Side-chain variants of a minibinder against an archaeal protease-domain protein

The target is a putative ATP-dependent zinc protease domain-containing protein from Archaea, with the sequence: MAKTTIGWRERVILLDFDKSVIKAKMDTGARTSSLHATHISESDDSGKKYVTFRLKNIGNNTKYKFFKSELKEWRIVRNSGGDEEYRPVINTKVKIGNKTMNIEITLTQRSRMSYDMLIGRTALRKKFLIDSGKSYSTKLVKK

The starting binder is a helical miniprotein of 67 residues: NEEEDKLEEGEFLKKMSLRELRRLYRNYARMYAREKRSGKADDDDMLIYRFILRFINRLIRQKEAAQ

Modelled complex:
Amino acid sequence: MAKTTIGWRERVILLDFDKSVIKAKMDTGARTSSLHATHISESDDSGKKYVTFRLKNIGNNTKYKFFKSELKEWRIVRNSGGDEEYRPVINTKVKIGNKTMNIEITLTQRSRMSYDMLIGRTALRKKFLIDSGKSYSTKLVKK
Amino acid sequence: NEEEDKLEEGEFLKKMSLRELRRLYRNYARMYAREKRSGKADDDDMLIYRFILRFINRLIRQKEAAQ
């Protein structure tokens, strides 16, 4: 399969979350992708477990966006300070460049300062080549 | 109403059952109380808790009135 070349950071379309556009860093140092979220609450709806959460920096300054996704599991991950963090895991559909993909992501309340989304190896491998000299090199096509 | 205008998604909340909305309300209310006691959440985060709680409560009242 031909791999798509992308920059070390790209705009990604969150197809399950109102087709919102988010700036994401390609993080080959992480196995699993992550998404910064706040106000995370677990719920049980018709026998299935869900998480409700707010995504920051999506939408305009006068609106707040809350979402619900099926909870895959809670997972322990090691943060940058060496401490273990307990995060909910969801599957979600994203568009990176011309590729629409279902990826696994963890939701984290910890800010990554520059990027609310990191794309890890499980989403990148076999699909993308990372060009460290490029930024935002892919065309956004929401349709 | 102003709280509803501040929340851009809500369609999944409108589809939730009355039972699940009540459970979700209790969860966010407990989270809000915990954050308020801790003093660690900033003013915007506390405001967002109040908005989501008011929104869920309005949906609860609407579903109760429809029964």

The site spans several strands of the target and their adjoining loops. It offers the rings of His39, Tyr64 and Phe66 and the hydroxyls of Ser41 and Thr52, together with basic residues, including Arg54, Lys63, Lys65 and Lys68, and the acidic pair Asp44 and Asp45. All structures and outcomes described here are computed predictions, unverified by measurement.

1. In this binder, Ile48→Ala is predicted to reduce binding greatly. In the starting design, Ile48 projects from helix 4 against the target's His39, Arg54, Tyr64 and Phe66, whereas the mutant cannot be placed reliably on the target. With the rest of this interface unedited, a methyl group probably supplies too little nonpolar surface. The starting design remains the running best.

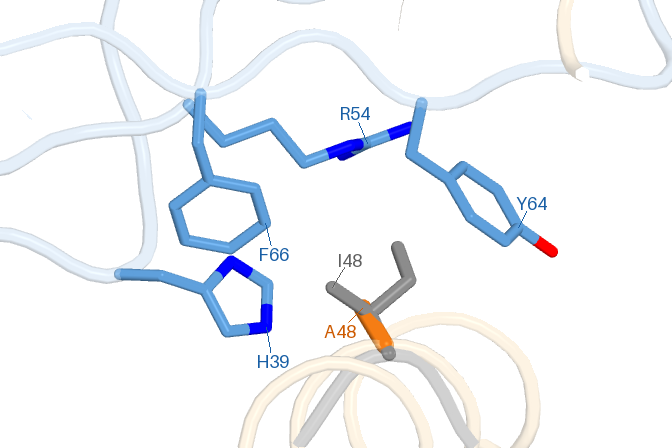
Ile48→Ala on the earlier pose, with the old side chain in gray, the new one in orange and target His39, Arg54, Tyr64 and Phe66 in blue. Only one of the repeated predictions is pictured each time, with dashes for its possible hydrogen bonds; a bond that most other predictions lack is treated as absent in the text.

2. The complex formed by the target and the binder bearing Tyr49→Arg is predicted to be far looser than with the running best. Tyr49, on helix 4, rests against target His39, and no dependable arrangement emerges with arginine. A flexible, charged chain may be a poor substitute for an aromatic ring beside the histidine.

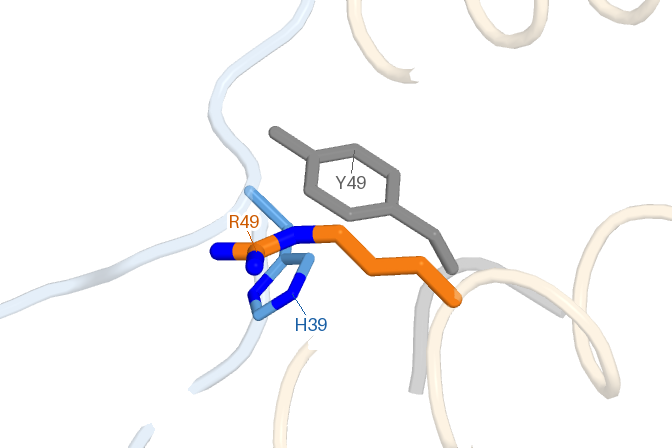
Tyr49→Arg, overlaid on the earlier pose beside target His39.

3. As a variant of the running best, Phe12→Tyr is expected to be a much weaker binder. Phe12 of helix 2 lies among the target's Thr52, Phe66, Phe67 and Lys68. Although tyrosine adds only a hydroxyl, the binding mode becomes uncertain, suggesting that the ring tip has either no spare room or no partner for a polar group.

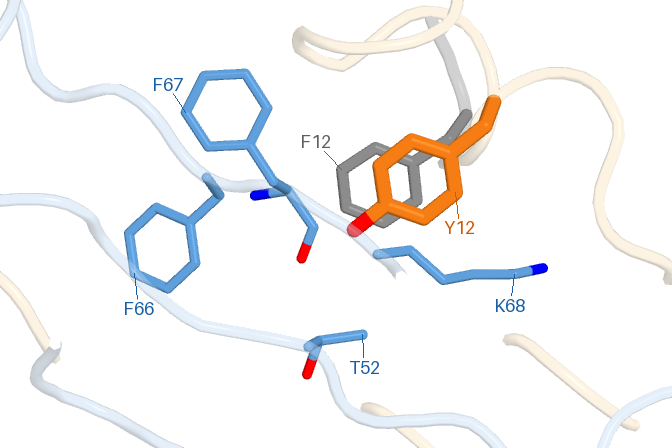
Phe12→Tyr on the earlier pose, among target Thr52, Phe66, Phe67 and Lys68.

4. For the mutant Glu9→Arg, predicted affinity is sharply down. Glu9, in the loop after helix 1, touches target Phe66, and the mutant has no well-defined position. That contact alone does not explain the loss, but reversing the charge could bring repulsion from the target's nearby Lys63 and Lys65.

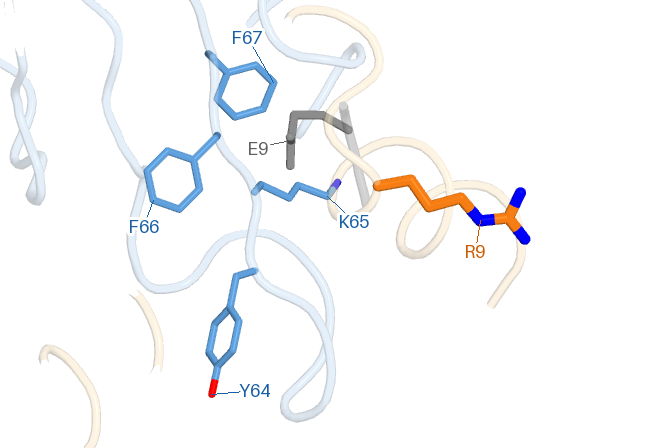
Glu9→Arg on the earlier pose, alongside target Tyr64, Lys65, Phe66 and Phe67.

5. In this binder, Glu20→Phe greatly reduces modelled binding. Glu20 of helix 3 lies against the target's Asp44 and Asp45, close to the latter's negative charge. Removing that repulsion might seem helpful, yet no convincing complex results. A bulky hydrophobic ring is perhaps even less suited to this polar edge than a carboxylate.

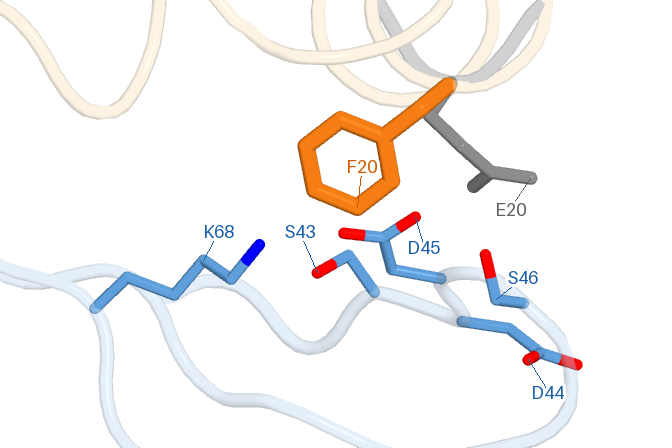
Glu20→Phe on the earlier pose, near target Ser43, Asp44, Asp45 and Lys68.

6. With Asp5→Glu/Arg23→Asn/Met31→Lys, the complex is expected to be much looser than with the running best. Asp5 of helix 1 only grazes target Lys63, while on helix 3 Arg23 forms a salt bridge with target Asp44 and Met31 covers target His39, Ile40 and Ser41. The mutant's placement is unresolved. Losing the ion pair or putting a charge in place of methionine could each be costly, but the effects cannot be separated.

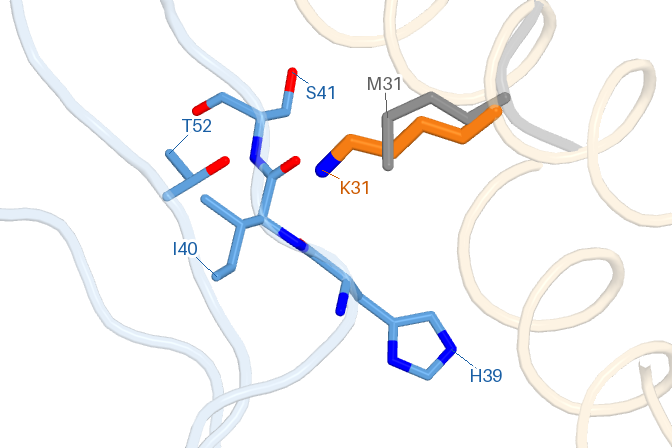
Met31→Lys on the earlier pose, with target His39, Ile40, Ser41 and Thr52.

7. As a variant of the running best, Phe51→Leu is predicted to be a stronger binder. Both side chains lean from helix 4 onto target Tyr64, so the contacts do not explain the gain, although the smaller leucine may fit more easily beside the ring. The edit is carried forward, and this mutant becomes the running best.

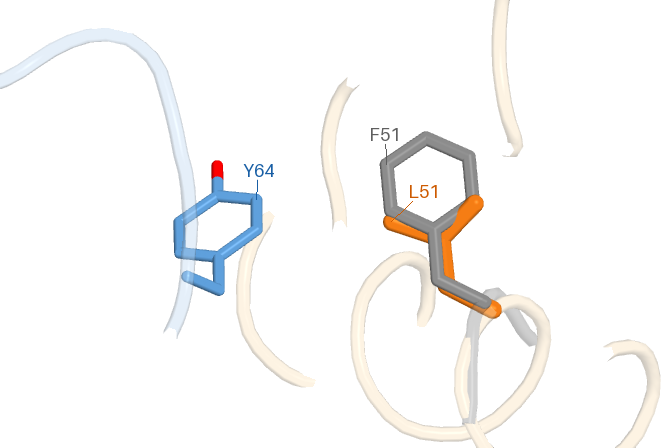
Phe51→Leu next to target Tyr64.

8. For Ile52→Trp, computed affinity falls steeply. Ile52 of helix 4 meets target Phe66, and with tryptophan the binder finds no reliable seat. Since both residues are hydrophobic, the likelier difficulty is shape, with the broad indole crowding a space that accommodates isoleucine.

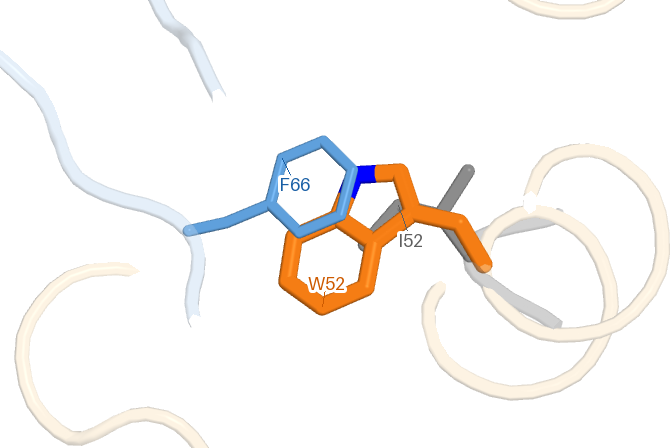
Ile52→Trp, superposed on the earlier pose beside target Phe66.

9. In this binder, which now carries Leu51, Ile48→Ala is predicted to weaken binding severely. Ile48 still contacts the target's His39, Arg54, Tyr64 and Phe66, and shortening it again leaves the binding mode undefined. Leucine one helical turn away is apparently not enough to make up for the lost packing.

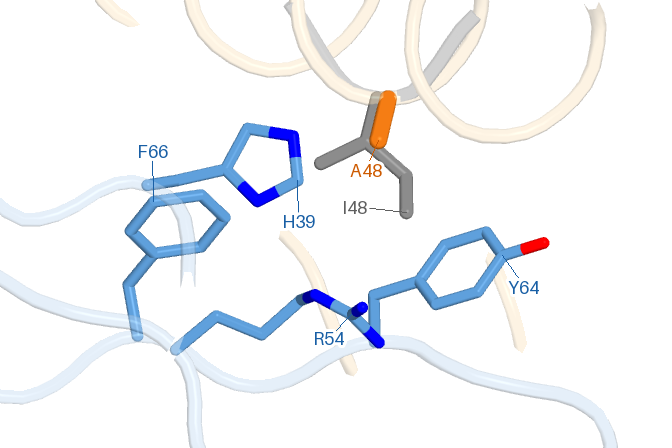
Ile48→Ala on the earlier pose, facing target His39, Arg54, Tyr64 and Phe66.

10. The complex with the binder bearing Phe12→Glu is modelled as far looser than with the running best. The ring that lies against target Thr52, Phe66, Phe67 and Lys68 gives way to a carboxylate, and no trustworthy pose remains. Any attraction to Lys68 presumably fails to repay the loss of aromatic packing and the cost of stripping water from a charge.

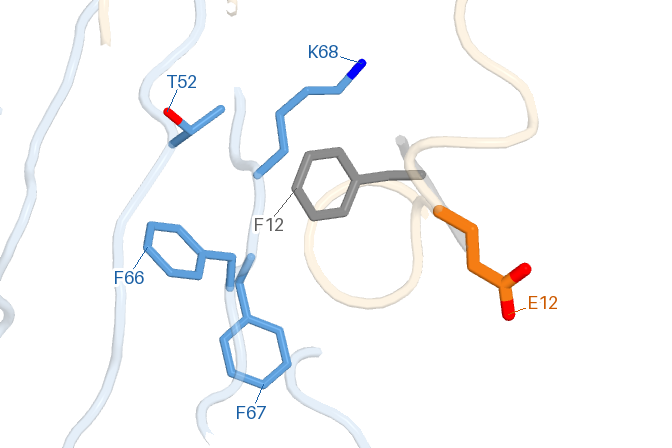
Phe12→Glu on the earlier pose, with target Thr52, Phe66, Phe67 and Lys68.

11. As a variant of the running best, Glu8→Phe/Glu9→Gly/Asn27→Lys is expected to bind much more weakly. In the binder's loop, Glu8 lies along target Lys63 and Lys65 and shares a backbone hydrogen bond with Tyr64, while Glu9 now has no persistent partner. Asn27 of helix 3 hydrogen-bonds to the backbone of target Glu42. The mutant's contacts cannot be assigned with confidence. Glycine may slacken the loop and lysine may fit poorly, but no single edit can be blamed.

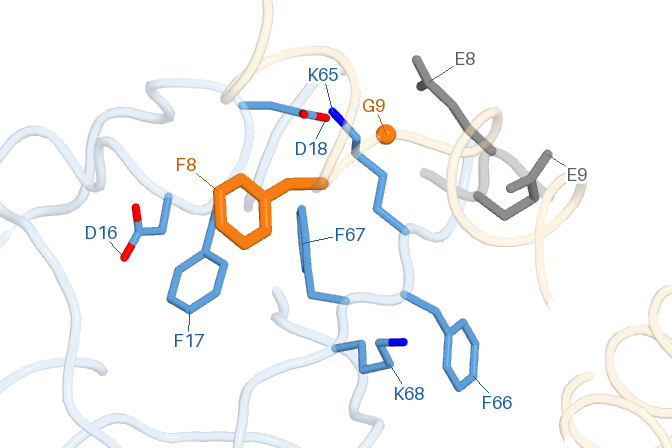
Glu8→Phe/Glu9→Gly on the earlier pose, near target Asp18, Lys65, Phe66 and Phe67.

12. For Phe12→Ser, predicted affinity is far down. Serine is probably too short and polar to replace the ring against target Thr52, Phe66, Phe67 and Lys68, and the mutant lacks a settled orientation. Taken with the tyrosine and glutamate mutants, this suggests that the helix 2 position needs a sizeable, wholly nonpolar side chain.

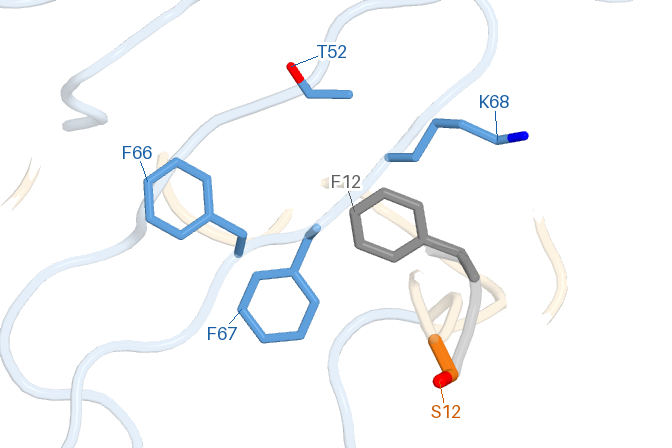
Phe12→Ser, overlaid on the earlier pose with target Thr52, Phe66, Phe67 and Lys68.

13. In this binder, Ile48→Thr sharply reduces predicted binding. Threonine keeps the branching of isoleucine but is smaller and carries a hydroxyl, and the packing against target His39, Arg54, Tyr64 and Phe66 gives way to an uncertain pose. Branching alone therefore seems insufficient in the present arrangement of the interface.

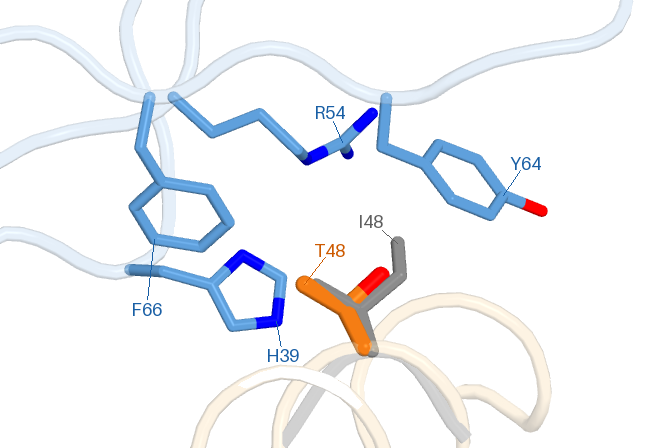
Ile48→Thr on the earlier pose, among target His39, Arg54, Tyr64 and Phe66.

14. With Leu51→Pro, the complex is predicted to be much looser than with the running best. Leu51 touches target Tyr64 from within helix 4, and the proline mutant yields no credible binding geometry. Proline lacks the amide hydrogen that a helix uses, so it probably disturbs the neighbouring binder residues Ile48 and Ile52 as well.

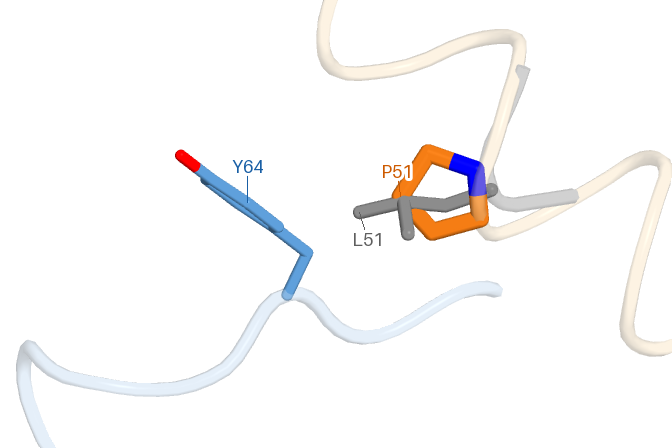
Leu51→Pro on the earlier pose, beside target Tyr64.

15. As a variant of the running best, Asp42→Ser is modelled as a stronger binder. Neither residue makes lasting contact with the target from this loop before helix 4, so any explanation is indirect. Serine may ease repulsion within the binder's run of aspartates at positions 42 to 45. Ser42 joins Leu51 in the running best.

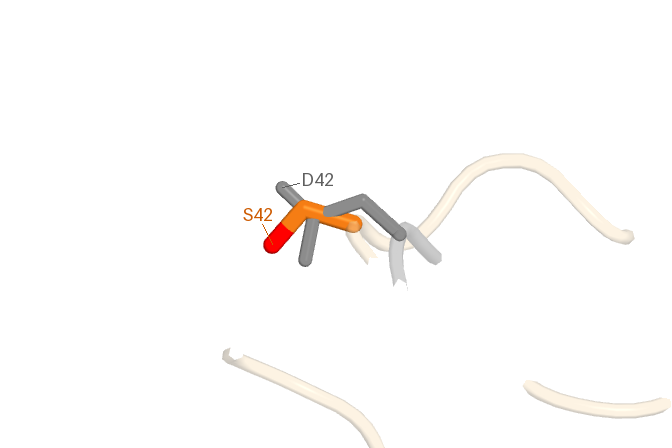
Asp42→Ser, with no target residue near enough to be drawn.

16. For Leu7→Phe/Met16→Glu/Leu47→Val, computed affinity is down. On helix 1, Phe7 keeps the contacts of leucine with target Tyr64 and Phe66. In the loop after helix 2, Glu16 touches target Lys68 as methionine does and adds a salt bridge to it, but also approaches the negative charge of target Asp45. On helix 4, Val47 gives up a marginal contact with Tyr64, and elsewhere binder Glu8 loses its salt bridge to target Lys65. These costs apparently outweigh the new ion pair, though their shares are unknown, and none of the edits is kept.

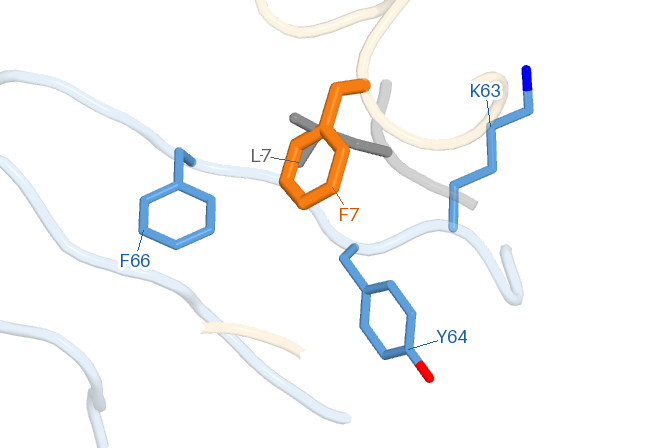
Leu7→Phe with target Lys63, Tyr64 and Phe66.

17. In this binder, Glu8→Phe/Asn27→Ser/Ile48→Ala is predicted to boost binding. Phe8 lies against target Phe66, leaving the contacts of Glu8 with target Lys63, Tyr64 and Lys65. Binder Glu9 takes over alongside the lysines, inheriting the proximity to acidic target Asp18, and a backbone hydrogen bond with Tyr64 passes from binder Lys6 to Leu7, which leaves Phe66. The segment thus appears to slip by one residue. On helix 3, Ser27 retains the hydrogen bond to target Ser41 but not that to the Glu42 backbone. Ala48 still reaches target His39, Arg54, Tyr64 and Phe66. Because Ile48→Ala alone is damaging in earlier backgrounds, its tolerance here probably depends on context, perhaps the new aromatic packing, although no mutant isolates the cause. All three edits enter the running best.

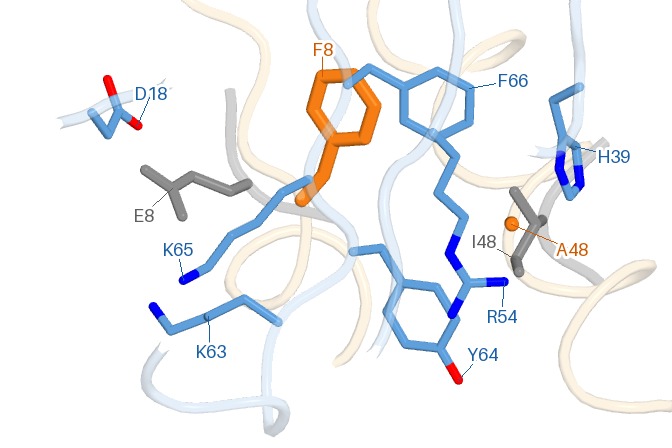
Ile48→Ala and Glu8→Phe with target His39, Arg54, Lys63, Tyr64, Lys65 and Phe66.

18. The complex with the binder bearing Glu9→Asp/Gly10→Ser/Glu20→Asp is expected to be far looser than with the running best. Before these edits, Glu9 forms a salt bridge with target Lys63 and backbone hydrogen bonds with Tyr64 and Phe66, Gly10 brushes Phe66, and Glu20 touches target Asp45. The mutant adopts a different pose, in which Asp9 scarcely reaches target Glu42, Ser10 hydrogen-bonds to target Tyr86 and Asp20 has no regular partner. The loop may need the reach of glutamate or the flexibility of glycine, but a contribution from Asp20 cannot be excluded.

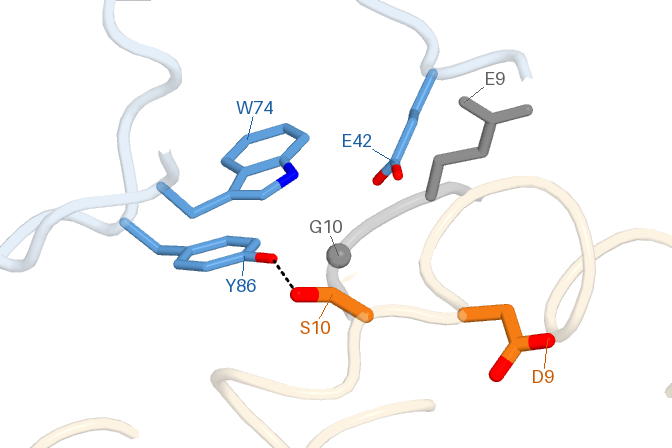
Glu9→Asp/Gly10→Ser with target Glu42, Trp74 and Tyr86, the old binder superposed on the new pose.

19. As a variant of the running best, Tyr49→His is predicted to be a weaker binder. His49 still meets target His39 from helix 4, but binder Ala48 loses contact with that residue, and binder Tyr28 parts from target Phe66. The smaller, more polar ring may subtly alter how the helices sit, and tyrosine is retained.

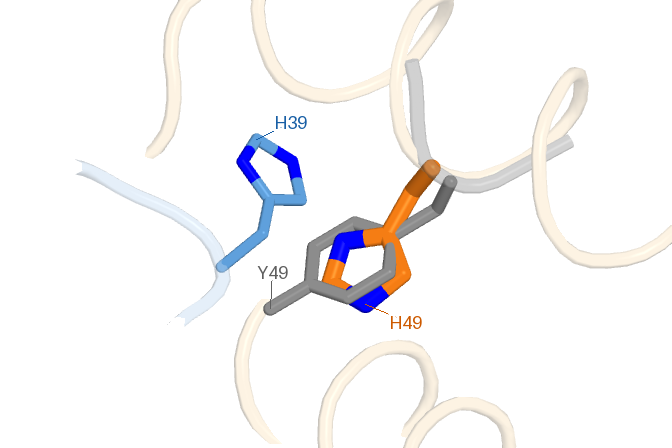
Tyr49→His beside target His39.

The best design overall carries Glu8→Phe/Asn27→Ser/Asp42→Ser/Ile48→Ala/Phe51→Leu. Its interface is modelled with confidence, and it is predicted to bind far better than the starting design. Its sequence is: NEEEDKLFEGEFLKKMSLRELRRLYRSYARMYAREKRSGKASDDDMLAYRLILRFINRLIRQKEAAQ

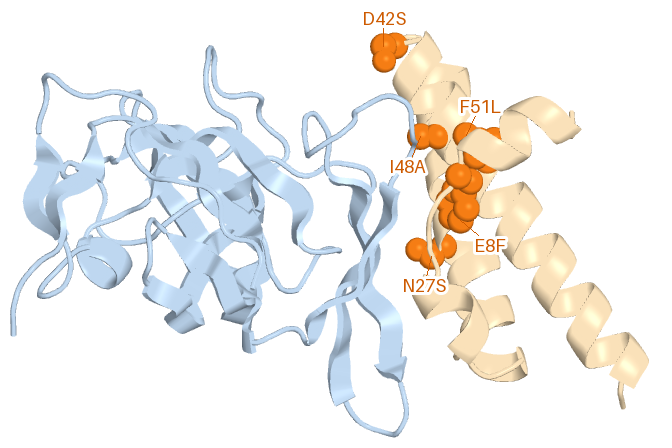
The whole final complex, with the target in pale blue, the binder in pale orange and the side chains that differ from the start as orange spheres.

The predictions favor a binder that covers the target's Tyr64, Phe66 and His39 with closely fitted, largely nonpolar side chains. Phenylalanine is preferred at binder position 12 over every replacement tried, as are leucine at 51 against Tyr64, isoleucine at 52 against Phe66 and tyrosine at 49 against His39. Position 48 touches all of these rings and favors isoleucine when edited alone, with alanine accepted only in the design that also has Phe8, Ser27 and Ser42. Binder Tyr28 both packs and hydrogen-bonds in this region, although no mutant tests it.

Around this core, the favored design pairs the backbone of Leu7 and Glu9 with the target's Tyr64 to Phe66 segment, rests Phe8 on Phe66 and offers the Ser27 hydroxyl to target Ser41. Acidic binder residues meet the target's basic ones: Glu9 pairs with Lys63, Asp44 with Arg54, and Asp45 with Arg54 and Lys56. Away from the contact surface, serine is preferred to aspartate at binder position 42. The predictions disfavor polar groups at 12, arginine at 9 or 49, phenylalanine at 20 beside the target's acidic edge, tryptophan at 52 and proline at 51 within helix 4.